Recognition of a Paracoccaceae surface antigen domain by an antibody Fv

The target was a surface antigen domain-containing protein from Paracoccaceae: MFKKLFVTALIIVSVSACNLKTYTRDEAPQLFAALDSQPNGYRGEIGNDALFEIIGTKASKTLLCRSVRIATHDSSSSRQYCKIKGGEWK

The starting binder was an antibody Fv: VH: EVQLQESGPGLAKPSQTLSLTCSVTGSSVTSDFWNWIRKFPGNKLEYMGYIEPYGLTAYNPSLKSQISITRDTSKNHYYLQLNSVTTEDTATYYCARSIQSTTPFDVWGTGTTVTVSS VL: DIVLTQSPASLPVSLGQRATISCRASKSVTSRGKSYLHWYQQKPGQPPKPLIYLVSKLASGVPARFSGSGSGTDFTLNIHPVEEEDAATYYCQHISGLRRTFGGGTKLEIK

Predicted structure:
Amino acid sequence: MFKKLFVTALIIVSVSACNLKTYTRDEAPQLFAALDSQPNGYRGEIGNDALFEIIGTKASKTLLCRSVRIATHDSSSSRQYCKIKGGEWK
Amino acid sequence: EVQLQESGPGLAKPSQTLSLTCSVTGSSVTSDFWNWIRKFPGNKLEYMGYIEPYGLTAYNPSLKSQISITRDTSKNHYYLQLNSVTTEDTATYYCARSIQSTTPFDVWGTGTTVTVSS
Amino acid sequence: DIVLTQSPASLPVSLGQRATISCRASKSVTSRGKSYLHWYQQKPGQPPKPLIYLVSKLASGVPARFSGSGSGTDFTLNIHPVEEEDAATYYCQHISGLRRTFGGGTKLEIK
Repeated sequence: MFKKLFVTALIIVSVSACNLKTYTRDEAPQLFAALDSQPNGYRGEIGNDALFEIIGTKASKTLLCRSVRIATHDSSSSRQYCKIKGGEWK
Repeated sequence: EVQLQESGPGLAKPSQTLSLTCSVTGSSVTSDFWNWIRKFPGNKLEYMGYIEPYGLTAYNPSLKSQISITRDTSKNHYYLQLNSVTTEDTATYYCARSIQSTTPFDVWGTGTTVTVSS
Repeated sequence: DIVLTQSPASLPVSLGQRATISCRASKSVTSRGKSYLHWYQQKPGQPPKPLIYLVSKLASGVPARFSGSGSGTDFTLNIHPVEEEDAATYYCQHISGLRRTFGGGTKLEIK
């Protein structure tokens, strides 16, 4: 039974001072197509606004996760997208 | 003091690949935005593209099928490669630094002129 | 793509007079309250150098006789009074997302 204080980390993240953007498939079809089929190191654009690079892939028993660096004109961040087998990237 | 210097072949033939080098001193090619711009006869400037601190690139869409920008962090150089050149690629090529992607190009090289002719 | 149209293409001016250079964008260049519109000066045999950034802010070392203004699609560079050393070509530039475009240039000549 783990009541870890990850809630504290969520509170810090919810400050939202970093302008972090989480893209959906509708917003970034090129990114999600690349997550489906491209190797680590693949690079592309999200519309006219951002660059991305697939920087890592991890798999577990039930999940496939891919890490993506996303750079806009004024920031850069990493975002992880995961899916279950046969599921959608989230 | 940040300084940039282009080097290239001076002359190229149509259909060849043009390769240019920008030598950077006074800053790291991993810390800022490193740009390529060219000036055509007639004094028009064309923005070509950049490589950003993590090594991602953005290119002018009109050039995307021909252009590649790369870097060598150990030599502190970055490069322009332009495939399948034509006489329309005759220009003076500049490398330039911006501190961020939206700031002006505050440091430029002296330029290298490339003539593409048969 | 945004096109920047500069006018005039050539601008002869007498010393001490005012020079006014226009840069018109085909679409608004304002994003989140900022207009990423910069001006460069290029003298013969030299690379361009920054003159004004973010429409109206002077770059380091630029004298106060240079000024910039504008919003939306219409931007202006003013030089007053014009001095001998101002003979150069002037370029506007915008940044929108991943795109960057230069204006066609204005050649300032001293009579």

Binder residues are marked HC (heavy chain) or LC (light chain), unmarked residues belong to the target, and numbering is sequential along each chain. All structures and binding effects were model predictions, which experiments might not bear out.

The site comprised target strands and adjoining loops. In CDR-H2, HC Leu56 lay against Arg43, Leu51, Phe52 and Glu53, while HC Tyr50 and HC Ala58 also met Leu51. CDR-H3 reached His73. In CDR-L3, LC Leu98 covered Glu45 and the stretch from Asn48 to Leu51.

Predicted affinity fell with the first mutant, HC p.Tyr54Phe/HC p.Gly55Thr/LC p.Arg99Ile. Originally, HC Tyr54 had rested on Ser76, the HC Gly55 backbone had hydrogen-bonded to Arg43, and LC Arg99 had formed a salt bridge with Glu45 and a hydrogen bond with Asn48. Isoleucine could supply neither of those side-chain bonds, but the mutant had no reliable pose, and no single mutation could be blamed.

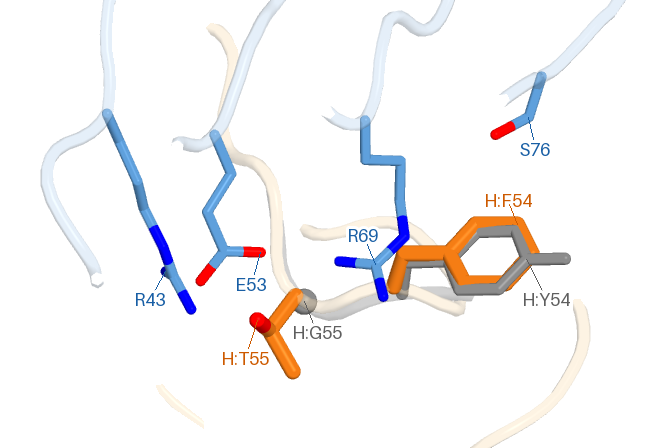
HC p.Tyr54Phe/HC p.Gly55Thr, with old side chains gray, new ones orange, and target Arg43, Glu53, Arg69 and Ser76 blue. Each close-up shows one of several predicted models, with close polar atoms joined by dashes; the discussion ignores those that don't recur across predictions.

HC p.Tyr54Asn/HC p.Leu56Val had a negative predicted effect. Both CDR-H2 side chains became smaller, which may have reduced packing against Ser76 and the Leu51 patch, although the new contacts could not be established.

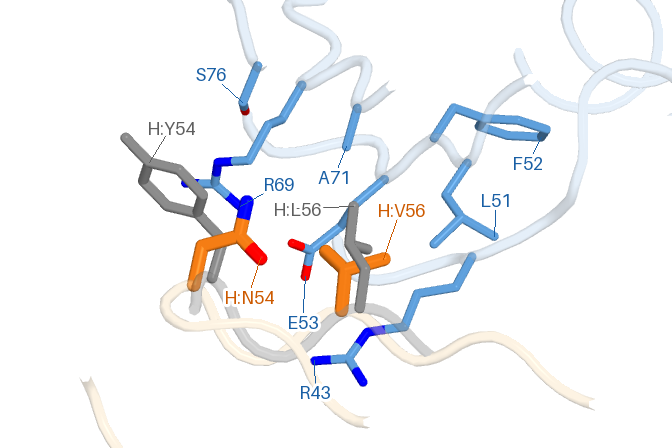
HC p.Tyr54Asn/HC p.Leu56Val overlaid near Arg43, Leu51 and Ser76.

With HC p.Leu56Asn/HC p.Ser101Asn/LC p.Arg99Asn, predicted affinity fell. HC Ser101 in CDR-H3 had hydrogen-bonded to the His73 backbone. No dependable complex emerged; a polar amide facing Leu51 and the loss of the charge opposite Glu45 were both plausible costs.

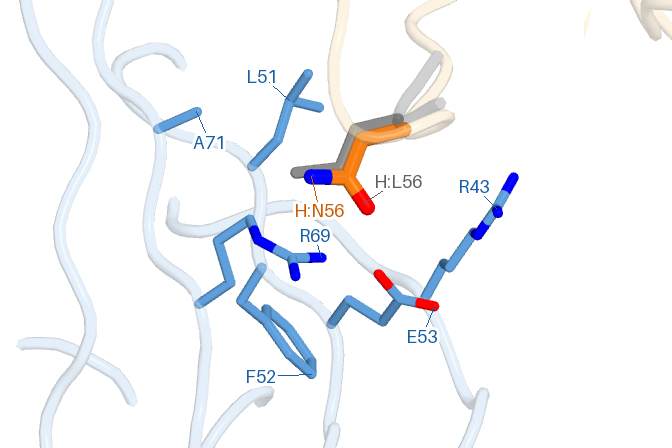
HC p.Leu56Asn overlaid near Arg43, Leu51, Phe52 and Glu53.

The predicted effect of HC p.Leu56Ile/HC p.Ser101Ile/HC p.Thr102Ser was negative. The mutations moved a side-chain branch beside Leu51 and removed a hydroxyl and a methyl from the residues touching His73. Shape or hydrogen bonding may have suffered, but the resulting geometry was uncertain.

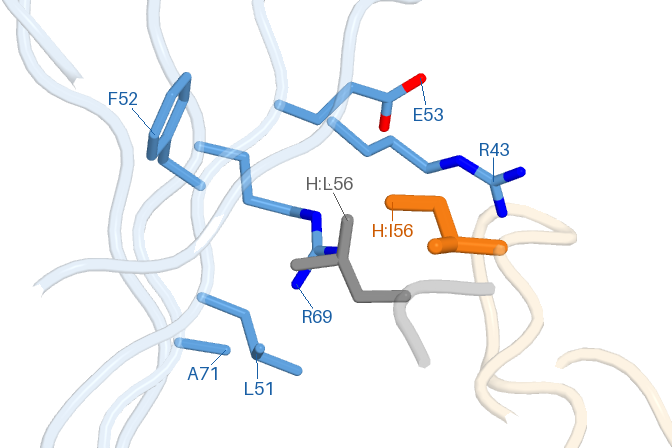
HC p.Leu56Ile with Arg43, Leu51, Phe52 and Glu53.

For HC p.Glu52Asp/LC p.Val29Asp, predicted affinity fell. HC Glu52 in CDR-H2 had only grazed Leu51, and LC Val29 in CDR-L1 had no persistent target contact. The mutant could not be placed reliably, and the contacts did not explain the loss.

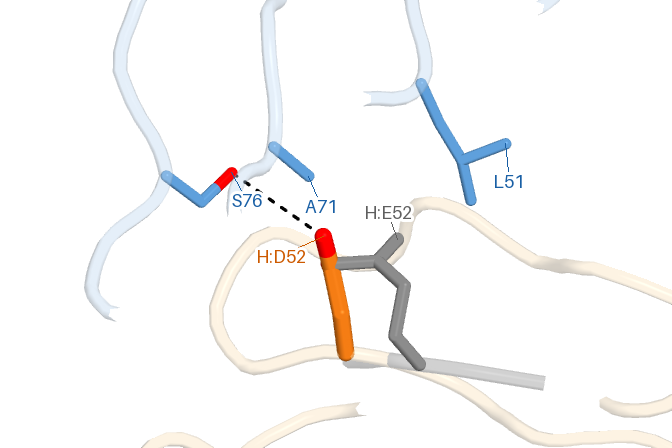
HC p.Glu52Asp with Leu51, Ala71 and Ser76.

HC p.Tyr54Arg/HC p.Leu56Phe gave a negative predicted effect. A flexible cation replaced the ring on Ser76, and a bulky ring replaced the leucine on Leu51. Either might have spoiled the fit, and the binding mode was unresolved.

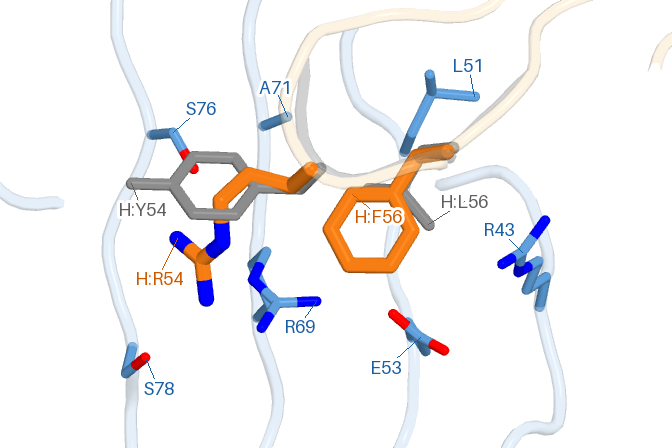
HC p.Tyr54Arg/HC p.Leu56Phe overlaid near Leu51, Arg69 and Ser76.

Predicted affinity fell for HC p.Tyr50Trp/LC p.Arg32Tyr. HC Tyr50 had leaned on Leu51, while LC Arg32 in CDR-L1 had brushed His73 and Asp74. Without a trustworthy pose, crowding by tryptophan and loss of charge near Asp74 remained conjectures.

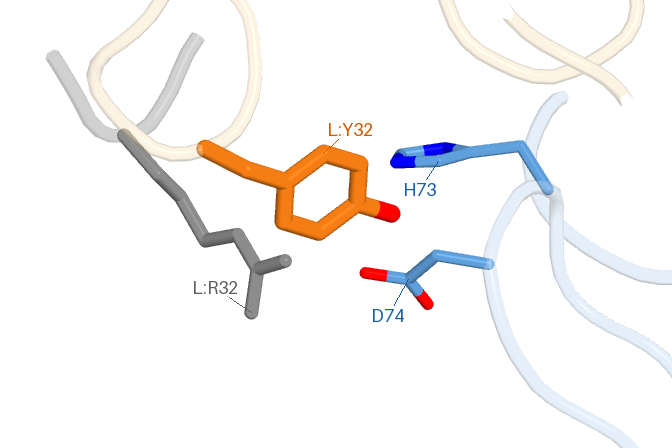
LC p.Arg32Tyr overlaid near His73 and Asp74.

The mutant HC p.Tyr54Lys/LC p.Gly97Ala had a negative predicted effect, leaving the starting design as the running best. It removed the ring from Ser76 and added a methyl where CDR-L3 skimmed Asn48 and Asp49. Alanine might have restricted that loop, but the new contacts were undefined.

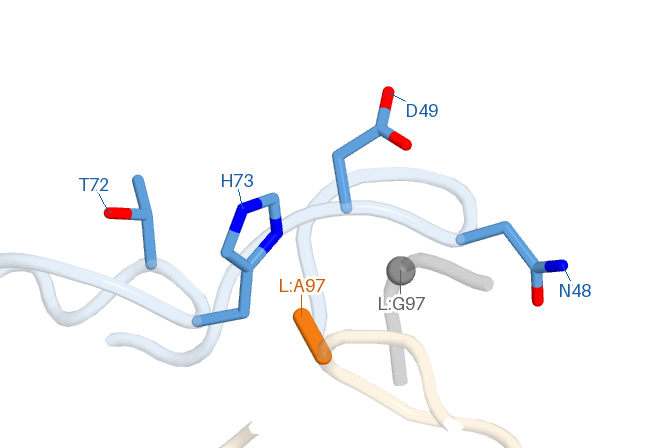
LC p.Gly97Ala overlaid near Asn48, Asp49 and His73.

With HC p.Gln100Arg, predicted affinity rose, and this mutant became the running best. The CDR-H3 glutamine had made no lasting contact, whereas arginine lay against Asp74 and formed a salt bridge with it. The pose shifted, HC Ser101 gained a backbone hydrogen bond to Asp74, and LC Arg99 lost its bond to Asn48. Engaging the acidic loop residue probably outweighed that loss.

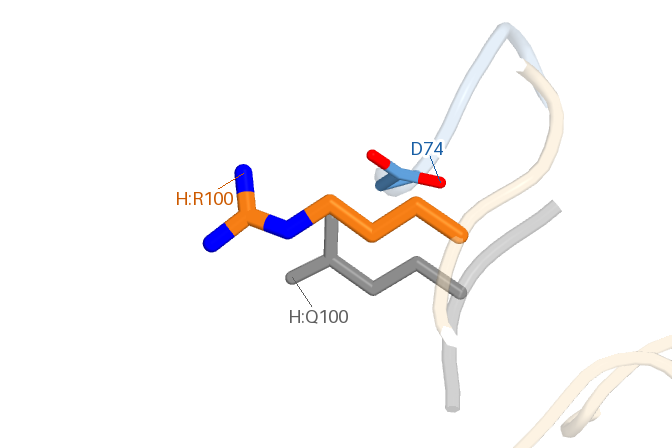
HC p.Gln100Arg with Asp74.

On this background, HC p.Tyr54Arg made predicted affinity fall sharply. The tyrosine had been lying against both Arg69 and Ser76, and its replacement alone left no credible pose. Repulsion from Arg69 may have contributed. Since phenylalanine, asparagine and lysine had also appeared in losing mutants, a broader preference for the whole phenolic side chain seemed possible.

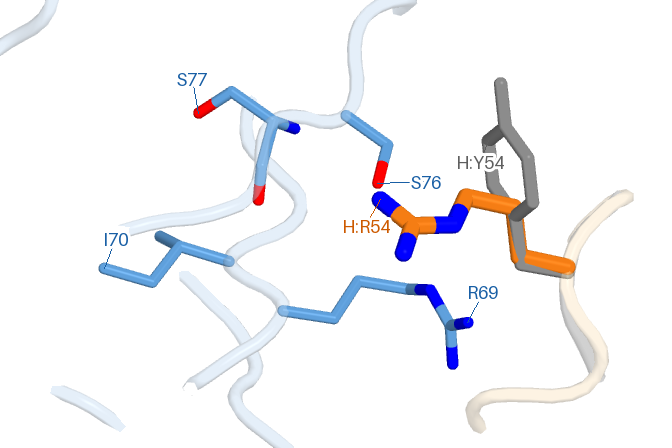
HC p.Tyr54Arg overlaid near Arg69 and Ser76.

The predicted effect of HC p.Thr57Ile/HC p.Arg100Met was strongly negative. HC Thr57 in CDR-H2 had scarcely reached Leu51, whereas HC Arg100 had paired with Asp74. Methionine offered neither a charge nor a broad, flat surface to that loop, making it the likelier cause, though the mutant's placement was uncertain.

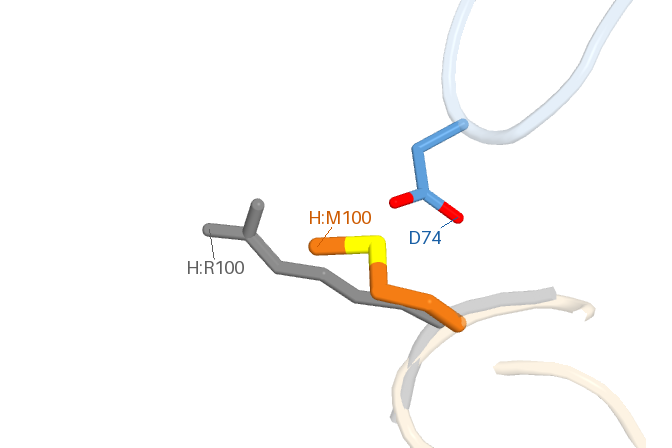
HC p.Arg100Met overlaid near Asp74.

For HC p.Leu56Phe/LC p.Arg32Tyr, predicted affinity fell steeply. In the running best, HC Leu56 nestled among Arg43, Leu51 and Glu53, and LC Arg32 touched and hydrogen-bonded to His73. Aromatic rings may have fitted one or both sites poorly; no convincing complex was obtained.

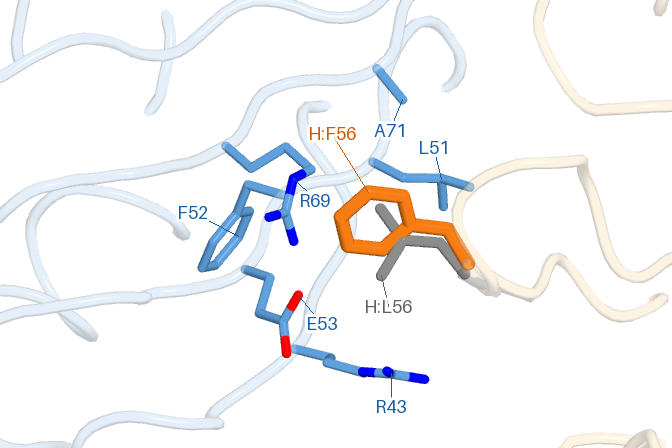
HC p.Leu56Phe overlaid near Arg43, Leu51 and Glu53.

HC p.Gly55Asn/HC p.Ser98Gln had a positive predicted effect, and both mutations were carried forward. HC Asn55 kept the backbone hydrogen bond to Arg43, which thus did not require glycine. HC position 98 in CDR-H3 had no stable target contact before or after, and HC Ser101 lost its bond to the His73 backbone. These contacts did not account for the gain.

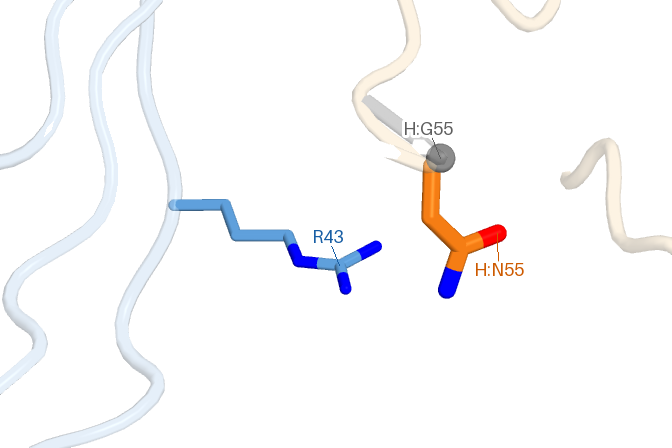
HC p.Gly55Asn with Arg43.

Predicted affinity fell with HC p.Val29Ile/HC p.Phe105Tyr/LC p.Arg99Thr, which was not retained. Neither HC position, in CDR-H1 and CDR-H3 respectively, engaged the target in either form. LC Thr99 hydrogen-bonded to Asn48 but gave up arginine's salt bridge with Glu45. LC Leu98 gained a backbone bond to Asn48, while hydrogen bonds from HC Ser101 to Asp74 and from LC Arg32 to His73 disappeared. The losses apparently exceeded the gains.

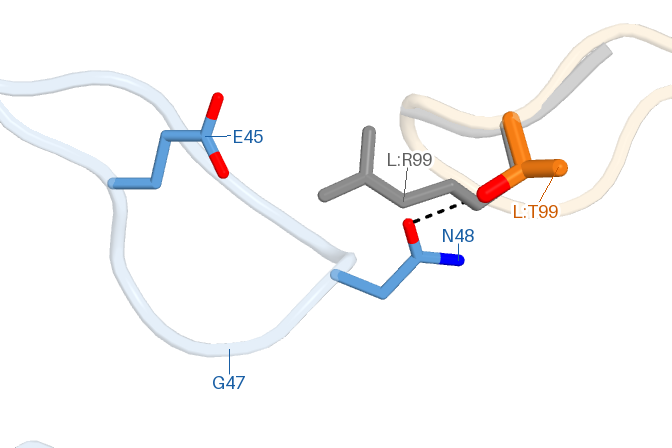
LC p.Arg99Thr with Glu45, Gly47 and Asn48.

With HC p.Phe33Asn/HC p.Pro104Asp, predicted affinity rose, giving a new running best. In CDR-H1, phenylalanine had only brushed His73 and Asp74, whereas the smaller, polar asparagine hydrogen-bonded to the His73 backbone. HC position 104 in CDR-H3 remained without a steady partner. In the shifted pose, HC Glu52 met Ala71 and bonded to Ser76, HC Arg100 bonded to the Ser75 backbone, and HC Ser101 released His73 and Asp74. Either mutation could have driven the rearrangement.

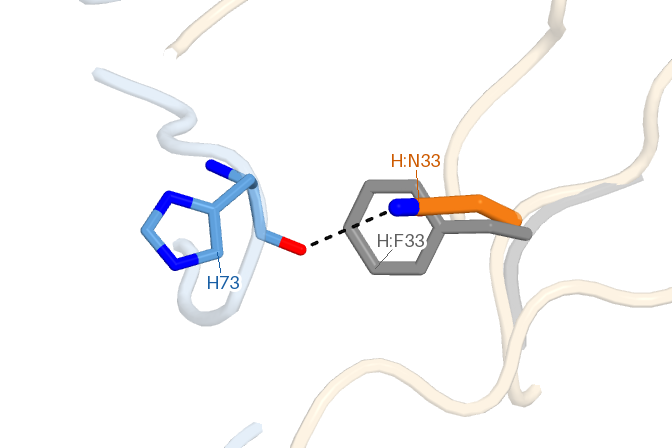
HC p.Phe33Asn with His73, the earlier binder overlaid on the new pose.

The predicted effect of HC p.Thr57Ile/HC p.Arg100Tyr/LC p.Arg99Thr was positive, and all three mutations were kept. HC Ile57, like threonine, hardly reached Leu51. HC Arg100 had lain against Asp74 and Ser75, hydrogen-bonding to the Ser75 backbone and to Ser76; tyrosine instead spread across His73, Asp74 and Ser75. LC Thr99 lost arginine's bond to Asn48 and made no steady contact, while LC Gly97 gained a backbone bond to His73. Neither arginine had still held its salt bridge in the preceding pose, which may explain why replacing them was now tolerated.

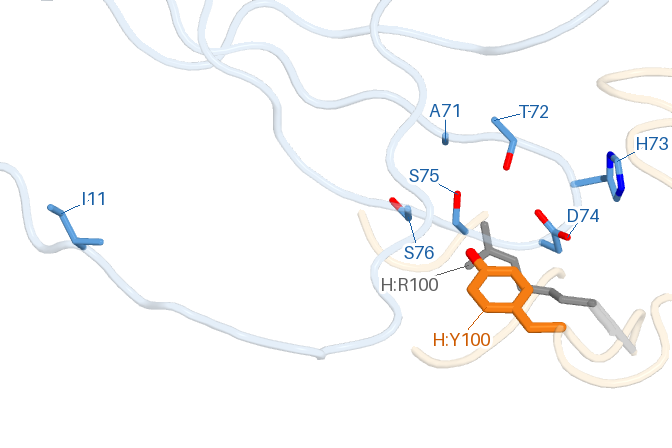
HC p.Arg100Tyr with His73, Asp74, Ser75 and Ser76.

This mutant was the overall best, with a confidently modelled interface and predicted affinity far above that of the starting design: VH: EVQLQESGPGLAKPSQTLSLTCSVTGSSVTSDNWNWIRKFPGNKLEYMGYIEPYNLIAYNPSLKSQISITRDTSKNHYYLQLNSVTTEDTATYYCARQIYSTTDFDVWGTGTTVTVSS VL: DIVLTQSPASLPVSLGQRATISCRASKSVTSRGKSYLHWYQQKPGQPPKPLIYLVSKLASGVPARFSGSGSGTDFTLNIHPVEEEDAATYYCQHISGLTRTFGGGTKLEIK

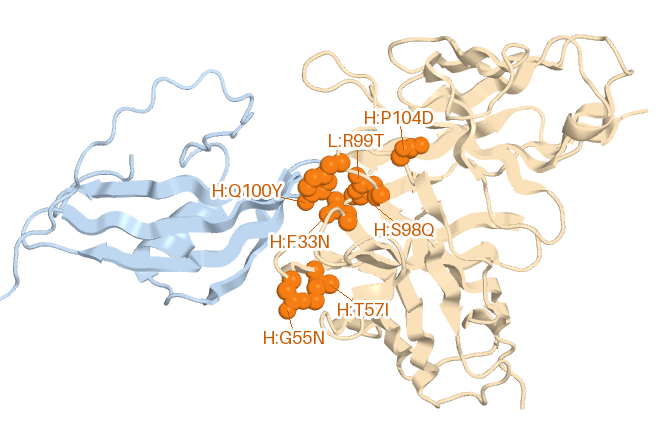
The final complex, with the target pale blue, the binder pale orange and side chains that differ from the start as orange spheres.

The predictions favored a binder that covered the Leu51 patch and surrounded the His73 loop. The patch suited aliphatic side chains at HC Leu56, HC Ala58 and LC Leu98, bordered by backbone hydrogen bonds from HC Asn55 to Arg43 and from LC Leu98 to Asn48. HC Tyr54 lay on Arg69 and Ser76, HC Glu52 bonded to Ser76, and framework HC Lys64 supplied the charge opposite Glu45. At His73, the favored arrangement combined amides at HC Asn33 and HC Gln98 for the target backbone, a backbone bond from LC Gly97, and packing by HC Tyr100, HC Thr103, LC Tyr36 and LC Ile95.

At HC position 100, the predictions favored a cation paired with Asp74 or, after the pose had shifted, an aromatic ring across the loop. They argued most directly against arginine at HC position 54. More tentatively, because those mutations came in combinations, they disfavored other replacements of HC Tyr54, changes to the size, branching or polarity of HC Leu56, and removal of an arginine while it still held a salt bridge.